Target, a DUF6957 domain-containing protein from Pseudomonadota: MDLTRLAKLFGGQGTPIDGCSLSAKEAALSAQEKYAPRPYCLVSDWTILDLEVNSDELMALHTRGLEPVLVYAPCVVLDSRGRYQPGDWVRTSFQIGFESSGFFLTKNTVYVLLGRGNRQWITIDDLDALVGQ

Starting design, a minibinder of 78 residues: MTEKEKEILELLDLAEKYADKNIKNSPQYERSVKIIELLRQRVSGEITKEEFEKEGSKVRGYGRLFELLVEEVHKELQ

This is the structural model for those sequences.
């Protein structure tokens, strides 16, 4: 990580995007109804991260049913399994699906992207620095 | 003021705008704003690295991006 990469991440170069307009309570009920027994996690102030990958990397992900897309959220509202406390931050695994109503699907968890957020590109080096690897 | 210190202060301004835009309603907000202020004091020479570490430990839990900010600012000040 360096000062230039941090400036890009803080600079908010992402595109504004609408997520789930439901209240937290309604969103939890909807996630449970649609995806049970899969656990769910409600997040706010989130950013969808498009990972810059080459053609070979993209093919490898697609073979596994994955997209090179993740979510970083500085604020967990509610986690159905208790893995995160309210106010914790989370970085998701790769996307397997995304419903326009703001339901971001990973292999193990449904993340409900409450309210409005942003979407931006990230390099693999910046992602590694963000997650500590 | 050196060019490096000016670059750091501009980054701290960006971090504050990020916090105001993206985490203002988060439990992390107050801690993030506090750590930015401590970093400004560190850059200006108002506090030492040791004083920063002492006061900074009281506001831990400011999130991953701000952890990286603290680390990179101190790398640049060495």
């Amino acid at each position: 990580m360096d000062l230039t990469r941090l400036a890009k991440l803080f600079g908010g170069q992402g595109t504004p995007i609408d997520g789930c307009s439901l209240s937290a309570k309604e969103a939890a009920l909807s996630a449970q109804e649609k995806y049970a027994p899969r656990p769910y996690c409600l997040v706010s102030d989130w950013t969808i991260l498009d990972l810059e990958v080459n053609s070979d990397e993209l093919m490898a992900l697609h073979t596994r049913g994955l997209e090179p897309v993740l979510v970083y959220a500085p604020c967990v509202v509610l986690d159905s399994r208790g893995r995160y406390q309210p106010g914790d931050w989370v970085r998701t695994s790769f996307q397997i699906g995304f419903e326009s109503s703001g339901f971001f699907l990973t292999k193990n968890t449904v993340y409900v992207l409450l309210g409005r957020g942003n979407r931006q590109w990230i390099t693999i080096d910046d992602l590694d620095a963000l997650v500590g690897q | 003021m050196t060019e490096k210190e000016k670059e750091i202060l501009e980054l701290l301004d960006l971090a504050e705008k990020y916090a105001d835009k993206n985490i203002k309603n988060s439990p992390q907000y107050e801690r993030s704003v506090k750590i930015i202020e401590l970093l400004r004091q560190r850059v200006s020479g108002e506090i030492t690295k040791e004083e920063f570490e002492k006061e900074g430990s009281k506001v831990r839990g400011y999130g991953r991006l701000f952890e990286l900010l603290v680390e990179e600012v101190h790398k640049e000040l060495q």

The site centred on a hydrophobic surface formed by the target's helical residues L3, L6, A7, L9, F10, A129 and L130, bordered by loops. Binder helices 1 and 4 covered this surface, with A15, Y18, L65, F66 and L69 gathered around target F10. Binder R64 lay against target W89 and L130 and hydrogen-bonded to the target backbone at A129 and L130. The binder loop after helix 1 and the start of helix 2 reached target P74, C75, G87 and N118.

All structures and binding effects here are predictions, not measurements, and may be mistaken. Each variant was made from and compared with the reference, the best design up to that point, beginning with the starting design.

The I23R/L69K variant ranked far lower than the reference. Binder I23, in the loop, had rested on target P74, and L69, in helix 4, on target F10. The variant could not be placed reliably, so its contacts were unknown. Both edits put a positive charge where a hydrocarbon side chain had met a nonpolar partner, which probably carried a desolvation cost, although their effects could not be separated.

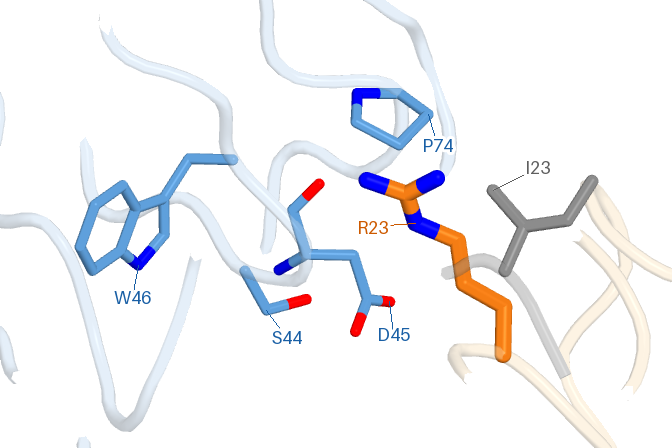
I23R, with the variant laid onto the earlier design's pose, showing the old side chain in gray, the new one in orange and target S44, D45, W46 and P74 in blue. Dashes in these pictures mark polar contacts in a single prediction; a bond that most other predictions lack is treated as absent in the text.

K24P scored about level with the reference and was not retained. Binder K24, in the same loop, had no stable contact with the target, and the proline only grazed target D45. Binder I23 gained contact with D45, while S26 and P27 lost theirs with target C75 and G87. The loop appeared to trade contacts without net benefit.

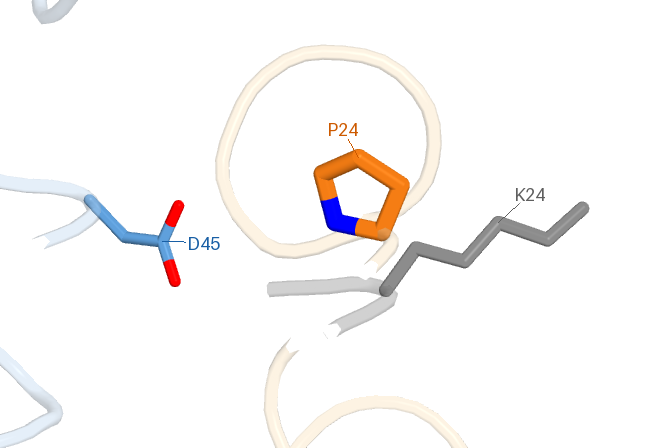
K24P beside target D45.

With L14V/I23T, predicted binding was essentially unchanged, and the reference stood. In helix 1, binder L14 had touched target A7, whereas the shorter, branched valine met target F10. Threonine at binder position 23 preserved the contact with target P74, suggesting that this loop position could accept a smaller, more polar side chain.

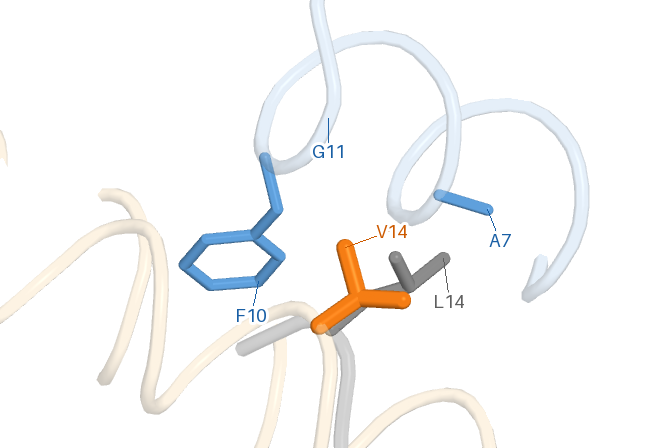
L14V with target A7, F10 and G11.

A15Y/I23W was expected to reduce affinity and was set aside. Binder A15 had sat against target F10 and I23 against target P74, but no dependable binding arrangement emerged with large aromatic rings at both positions. Crowding was a plausible cause, particularly where alanine had needed room for only a methyl group, though either edit could have been responsible.

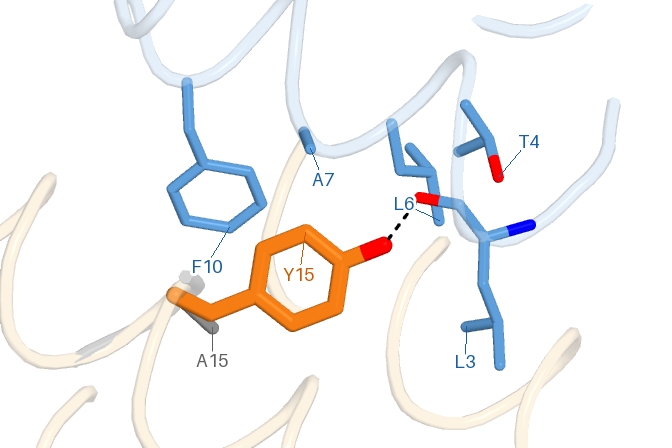
A15Y among target L3, T4, L6, A7 and F10.

The single edit L68F scored below the reference. Binder L68, in helix 4, had packed against target A129, and the variant's position on the target was uncertain. Because phenylalanine is also hydrophobic, the result pointed to shape: a broad, rigid ring may have fitted poorly in the space that leucine occupied.

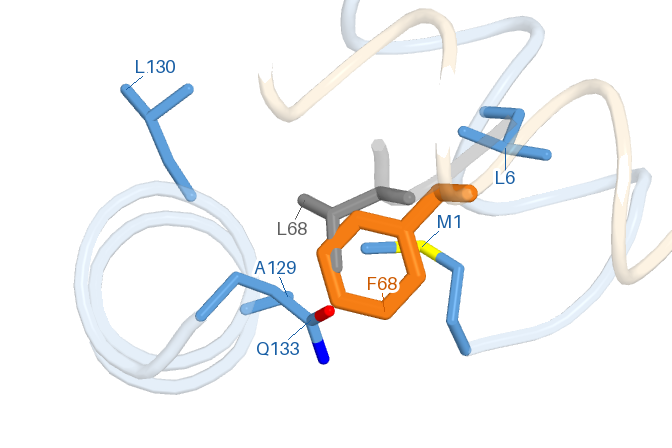
L68F with target M1, L6, A129, L130 and Q133.

E72S/E76M was predicted to diminish binding, leaving the starting design as the reference. Near the end of helix 4, binder E72 had lain against target M1 and L6, and E76 against target L3. The variant gave no trustworthy model of the complex. Glutamate can pack through its methylene groups while keeping its charge in water, and serine is shorter and less favorable in a helix, which may explain part of the pair's effect.

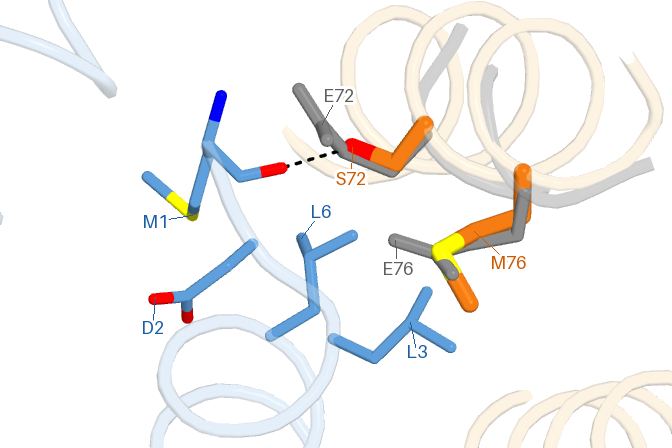
E72S/E76M near target M1, D2, L3 and L6.

L14I/N22M ranked far higher and became the reference. Binder position 14 switched from target A7 to F10, and position 22 gave up a hydrogen bond to target N118 for a glancing contact with P74. Nearby, binder Y18 gained target P74, K21 gained target D45, and I23 moved from target P74 to C75, while S26 and P27 lost their contacts. Isoleucine may have covered the F10 ring well, or methionine may have let the loop settle more favorably. Valine at position 14 had also reached F10 in a variant that showed no gain, so that contact alone was an insufficient explanation, and neither edit could be credited separately.

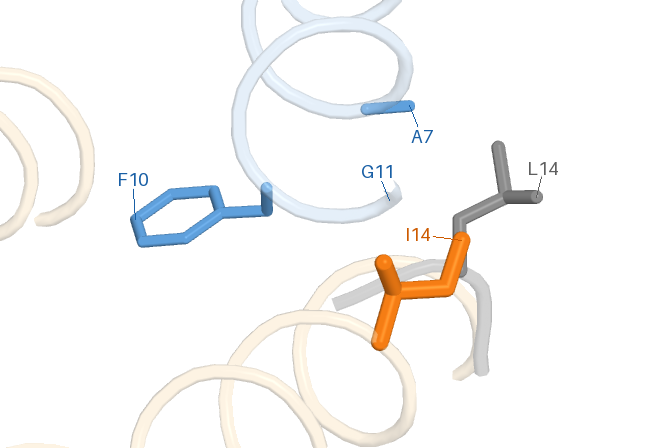
L14I with target A7, F10 and G11.

The modelled interface deteriorated with E72H, which was dropped. Histidine kept the glutamate's contact with target L6 but met target L3 in place of M1. Binder E76 lost its own contact with L3, and binder L68 gained target L6. The ring may have displaced a useful neighbor at the helix end. Together with the earlier serine-containing variant, this suggested a preference for glutamate at position 72.

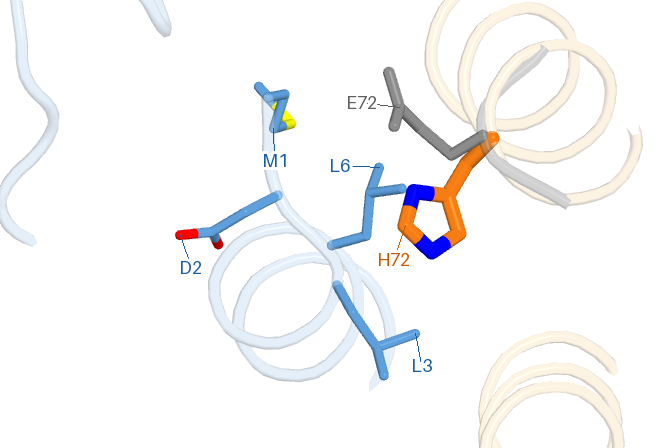
E72H near target M1, D2, L3 and L6.

L69M made no appreciable difference to the ranking and was not carried forward. Methionine lay against target F10 as leucine had, while binder L11 gained F10 and lost target L3. A flexible nonpolar side chain of similar size thus appeared to be an adequate substitute in this part of helix 4.

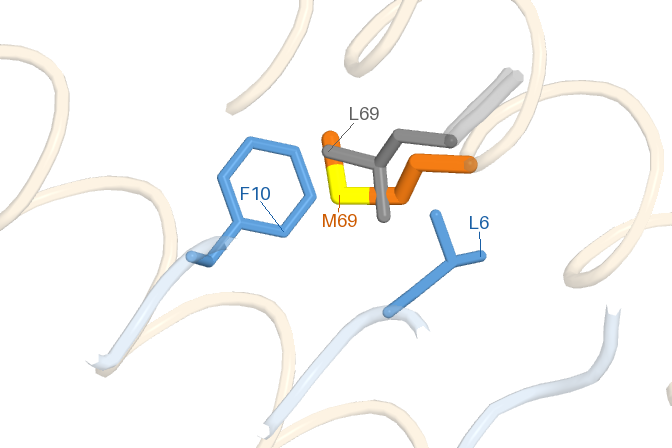
L69M beside target L6 and F10.

A15M scored far below the reference. The methionine still touched target F10, but binder L69 lost F10 and binder L65 lost target L9, while R64 gained a contact with target G132. The longer side chain on helix 1 probably wedged helix 4 away from the hydrophobic surface. This edit isolated position 15 and, consistent with the tyrosine-containing variant, suggested that there was room there for only a small residue.

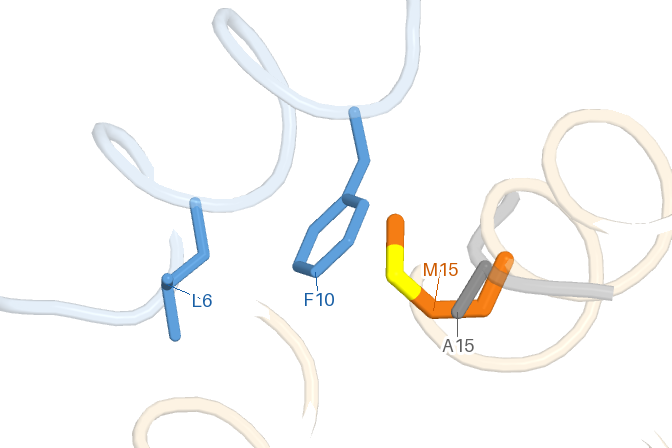
A15M beside target L6 and F10.

G61K was predicted to boost binding and joined L14I/N22M in the reference. The glycine, in the loop before helix 4, had made no persistent target contact. Lysine formed a salt bridge with target D88, hydrogen-bonded to the backbone of target P86 and lay along G87. Its length and positive charge seemed well matched to a target loop offering a carboxylate and an accessible carbonyl. Elsewhere, binder M22 and the I23 backbone engaged target D45 and binder Q28 met target C75, replacing the contacts of binder Y18 with P74, K21 with D45 and I23 with C75.

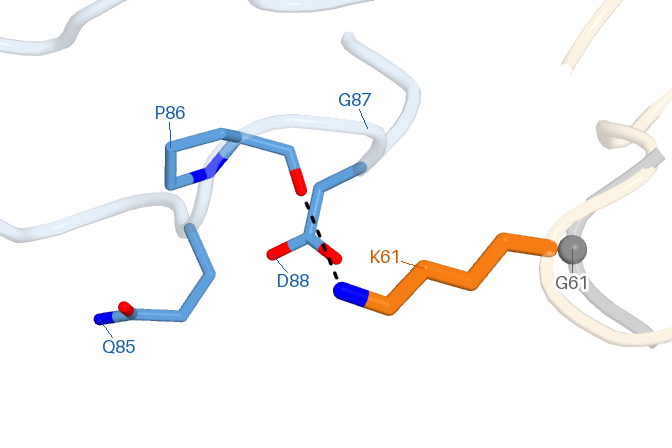
G61K with target Q85, P86, G87 and D88, the old binder laid onto the new pose.

The charge reversal E30K ranked on a par with the reference and was not adopted. Neither side chain at this helix 2 position engaged the target consistently. Binder Y18, K21 and I23 gained contacts with target P74, D45 and P86, respectively, while M22 and I23 released target D45 and Q28 released target C75. These peripheral contacts seemed able to rearrange at little cost.

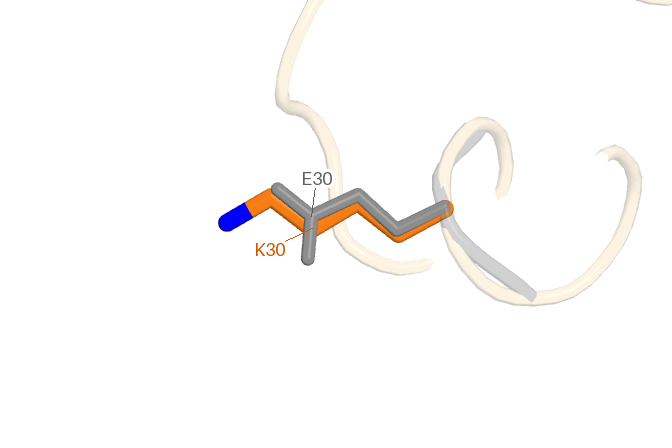
E30K, the old binder laid onto the new pose, with no target residue close enough to be drawn.

L65P was expected to reduce affinity sharply. In the reference, binder L65 nestled against target L9, F10 and Y72. Proline kept F10 and Y72 and reached target W89, but lost L9. The target D45 and C75 contacts also disappeared and binder Y18 gained target P74, although those shifts had carried no evident penalty with E30K. The likelier causes were proline's shorter reach and its missing backbone amide hydrogen, which could have disturbed hydrogen bonding in this part of helix 4.

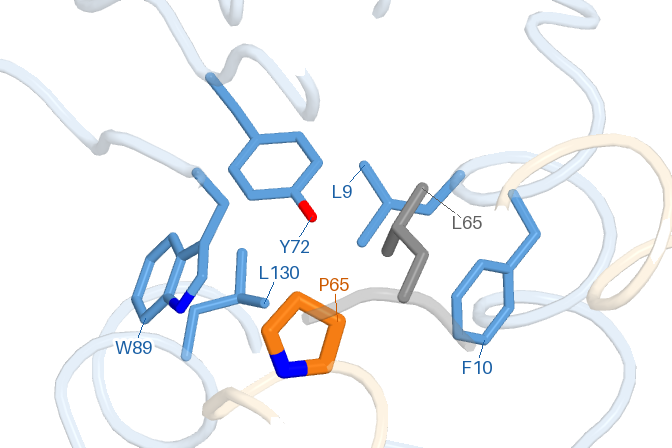
L65P among target L9, F10, Y72, W89 and L130.

E7K ranked lower and was discarded. Glutamate and lysine alike only brushed target L3 from this helix 1 position. The one contact lost was the distant hydrogen bond from binder K61 to the backbone of target P86, so the local contacts did not explain the result.

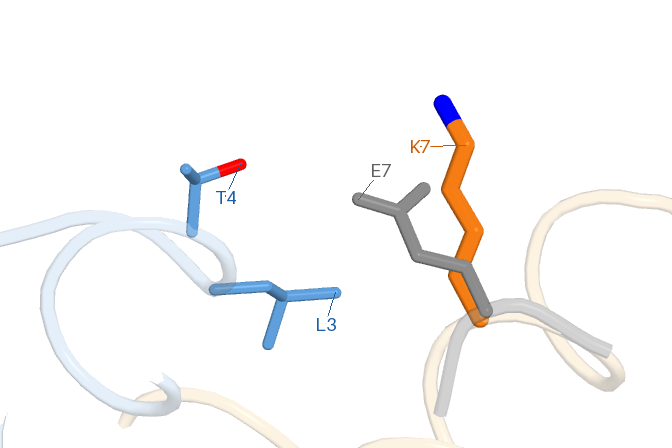
E7K near target L3 and T4.

With L11K/Q28F, the modelled interface deteriorated severely. Binder L11 had fitted among target L3, L6 and A7, and Q28 had rested on target C75; the variant had no reliably defined placement. Lysine would have brought a charge into a nonpolar patch, and phenylalanine a bulky ring without hydrogen-bonding groups to a target loop. Either or both could have caused the decline.

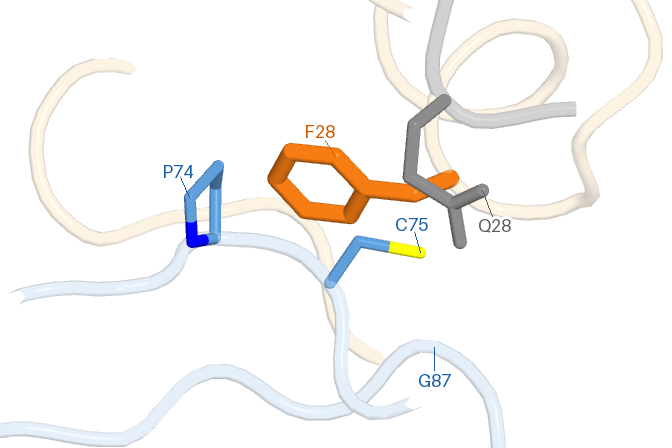
Q28F with target P74, C75 and G87.

K21N/K24P scored above the reference and replaced it. At the end of helix 1, binder K21 had made marginal contact with target G11 and D45, and asparagine only skimmed D45. Position 24 had no lasting target contact before or after, so the contacts did not account for the gain. Asparagine may have suited the helix end while proline stiffened the loop. K24P alone had been neutral in the starting design, but the background differed and K21N was never tested alone, so the credit belonged to the pair.

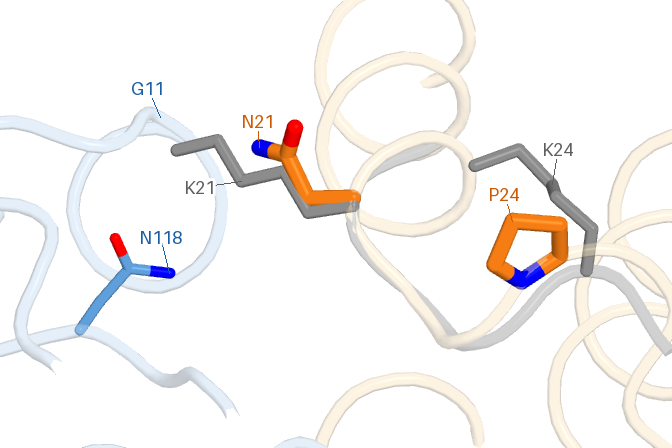
K21N/K24P with target G11 and N118.

The best design overall carried L14I/K21N/N22M/K24P/G61K, ranked far higher than the starting design and had a confidently predicted interface.

Final design: MTEKEKEILELLDIAEKYADNMIPNSPQYERSVKIIELLRQRVSGEITKEEFEKEGSKVRKYGRLFELLVEEVHKELQ

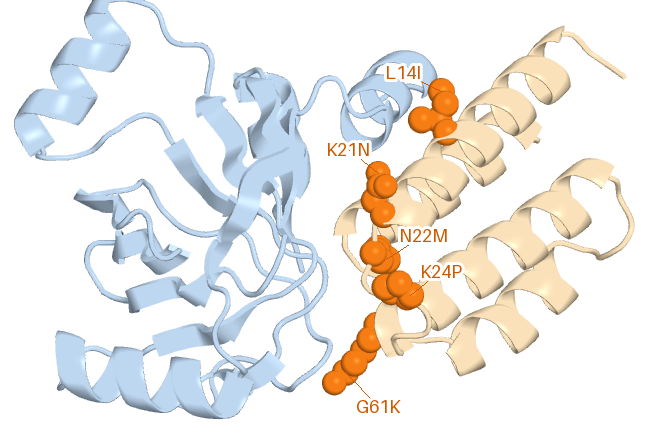
The whole final complex, with the target in pale blue, the binder in pale orange and the side chains that differ from the start as orange spheres.

Overall, the predictions favored a closely fitted hydrophobic enclosure for target F10, built from binder I14, A15, Y18, L65, F66 and L69. Within it they preferred a small alanine at 15 and leucine at 65, and accepted leucine or methionine at 69. Binder L11 and L68 extended the aliphatic surface over target L3, L6, A7 and A129, and the long side chains of E72 and E76 covered the target's N-terminal residues. Binder R64, never varied, lay against target Y72, W89 and L130 and hydrogen-bonded to the target backbone.

At the rim, the predictions favored lysine at binder position 61, reaching target D88 and the P86 backbone. They also favored binder I14 with M22, and N21 with P24, each supported only as a pair. They argued against added bulk at binder position 15, phenylalanine at 68, proline at 65, histidine at 72 and lysine at 7. Less certainly, because the edits came in pairs, they disfavored positive charge at the hydrophobic positions 11 and 69, arginine or tryptophan at 23, and phenylalanine at 28.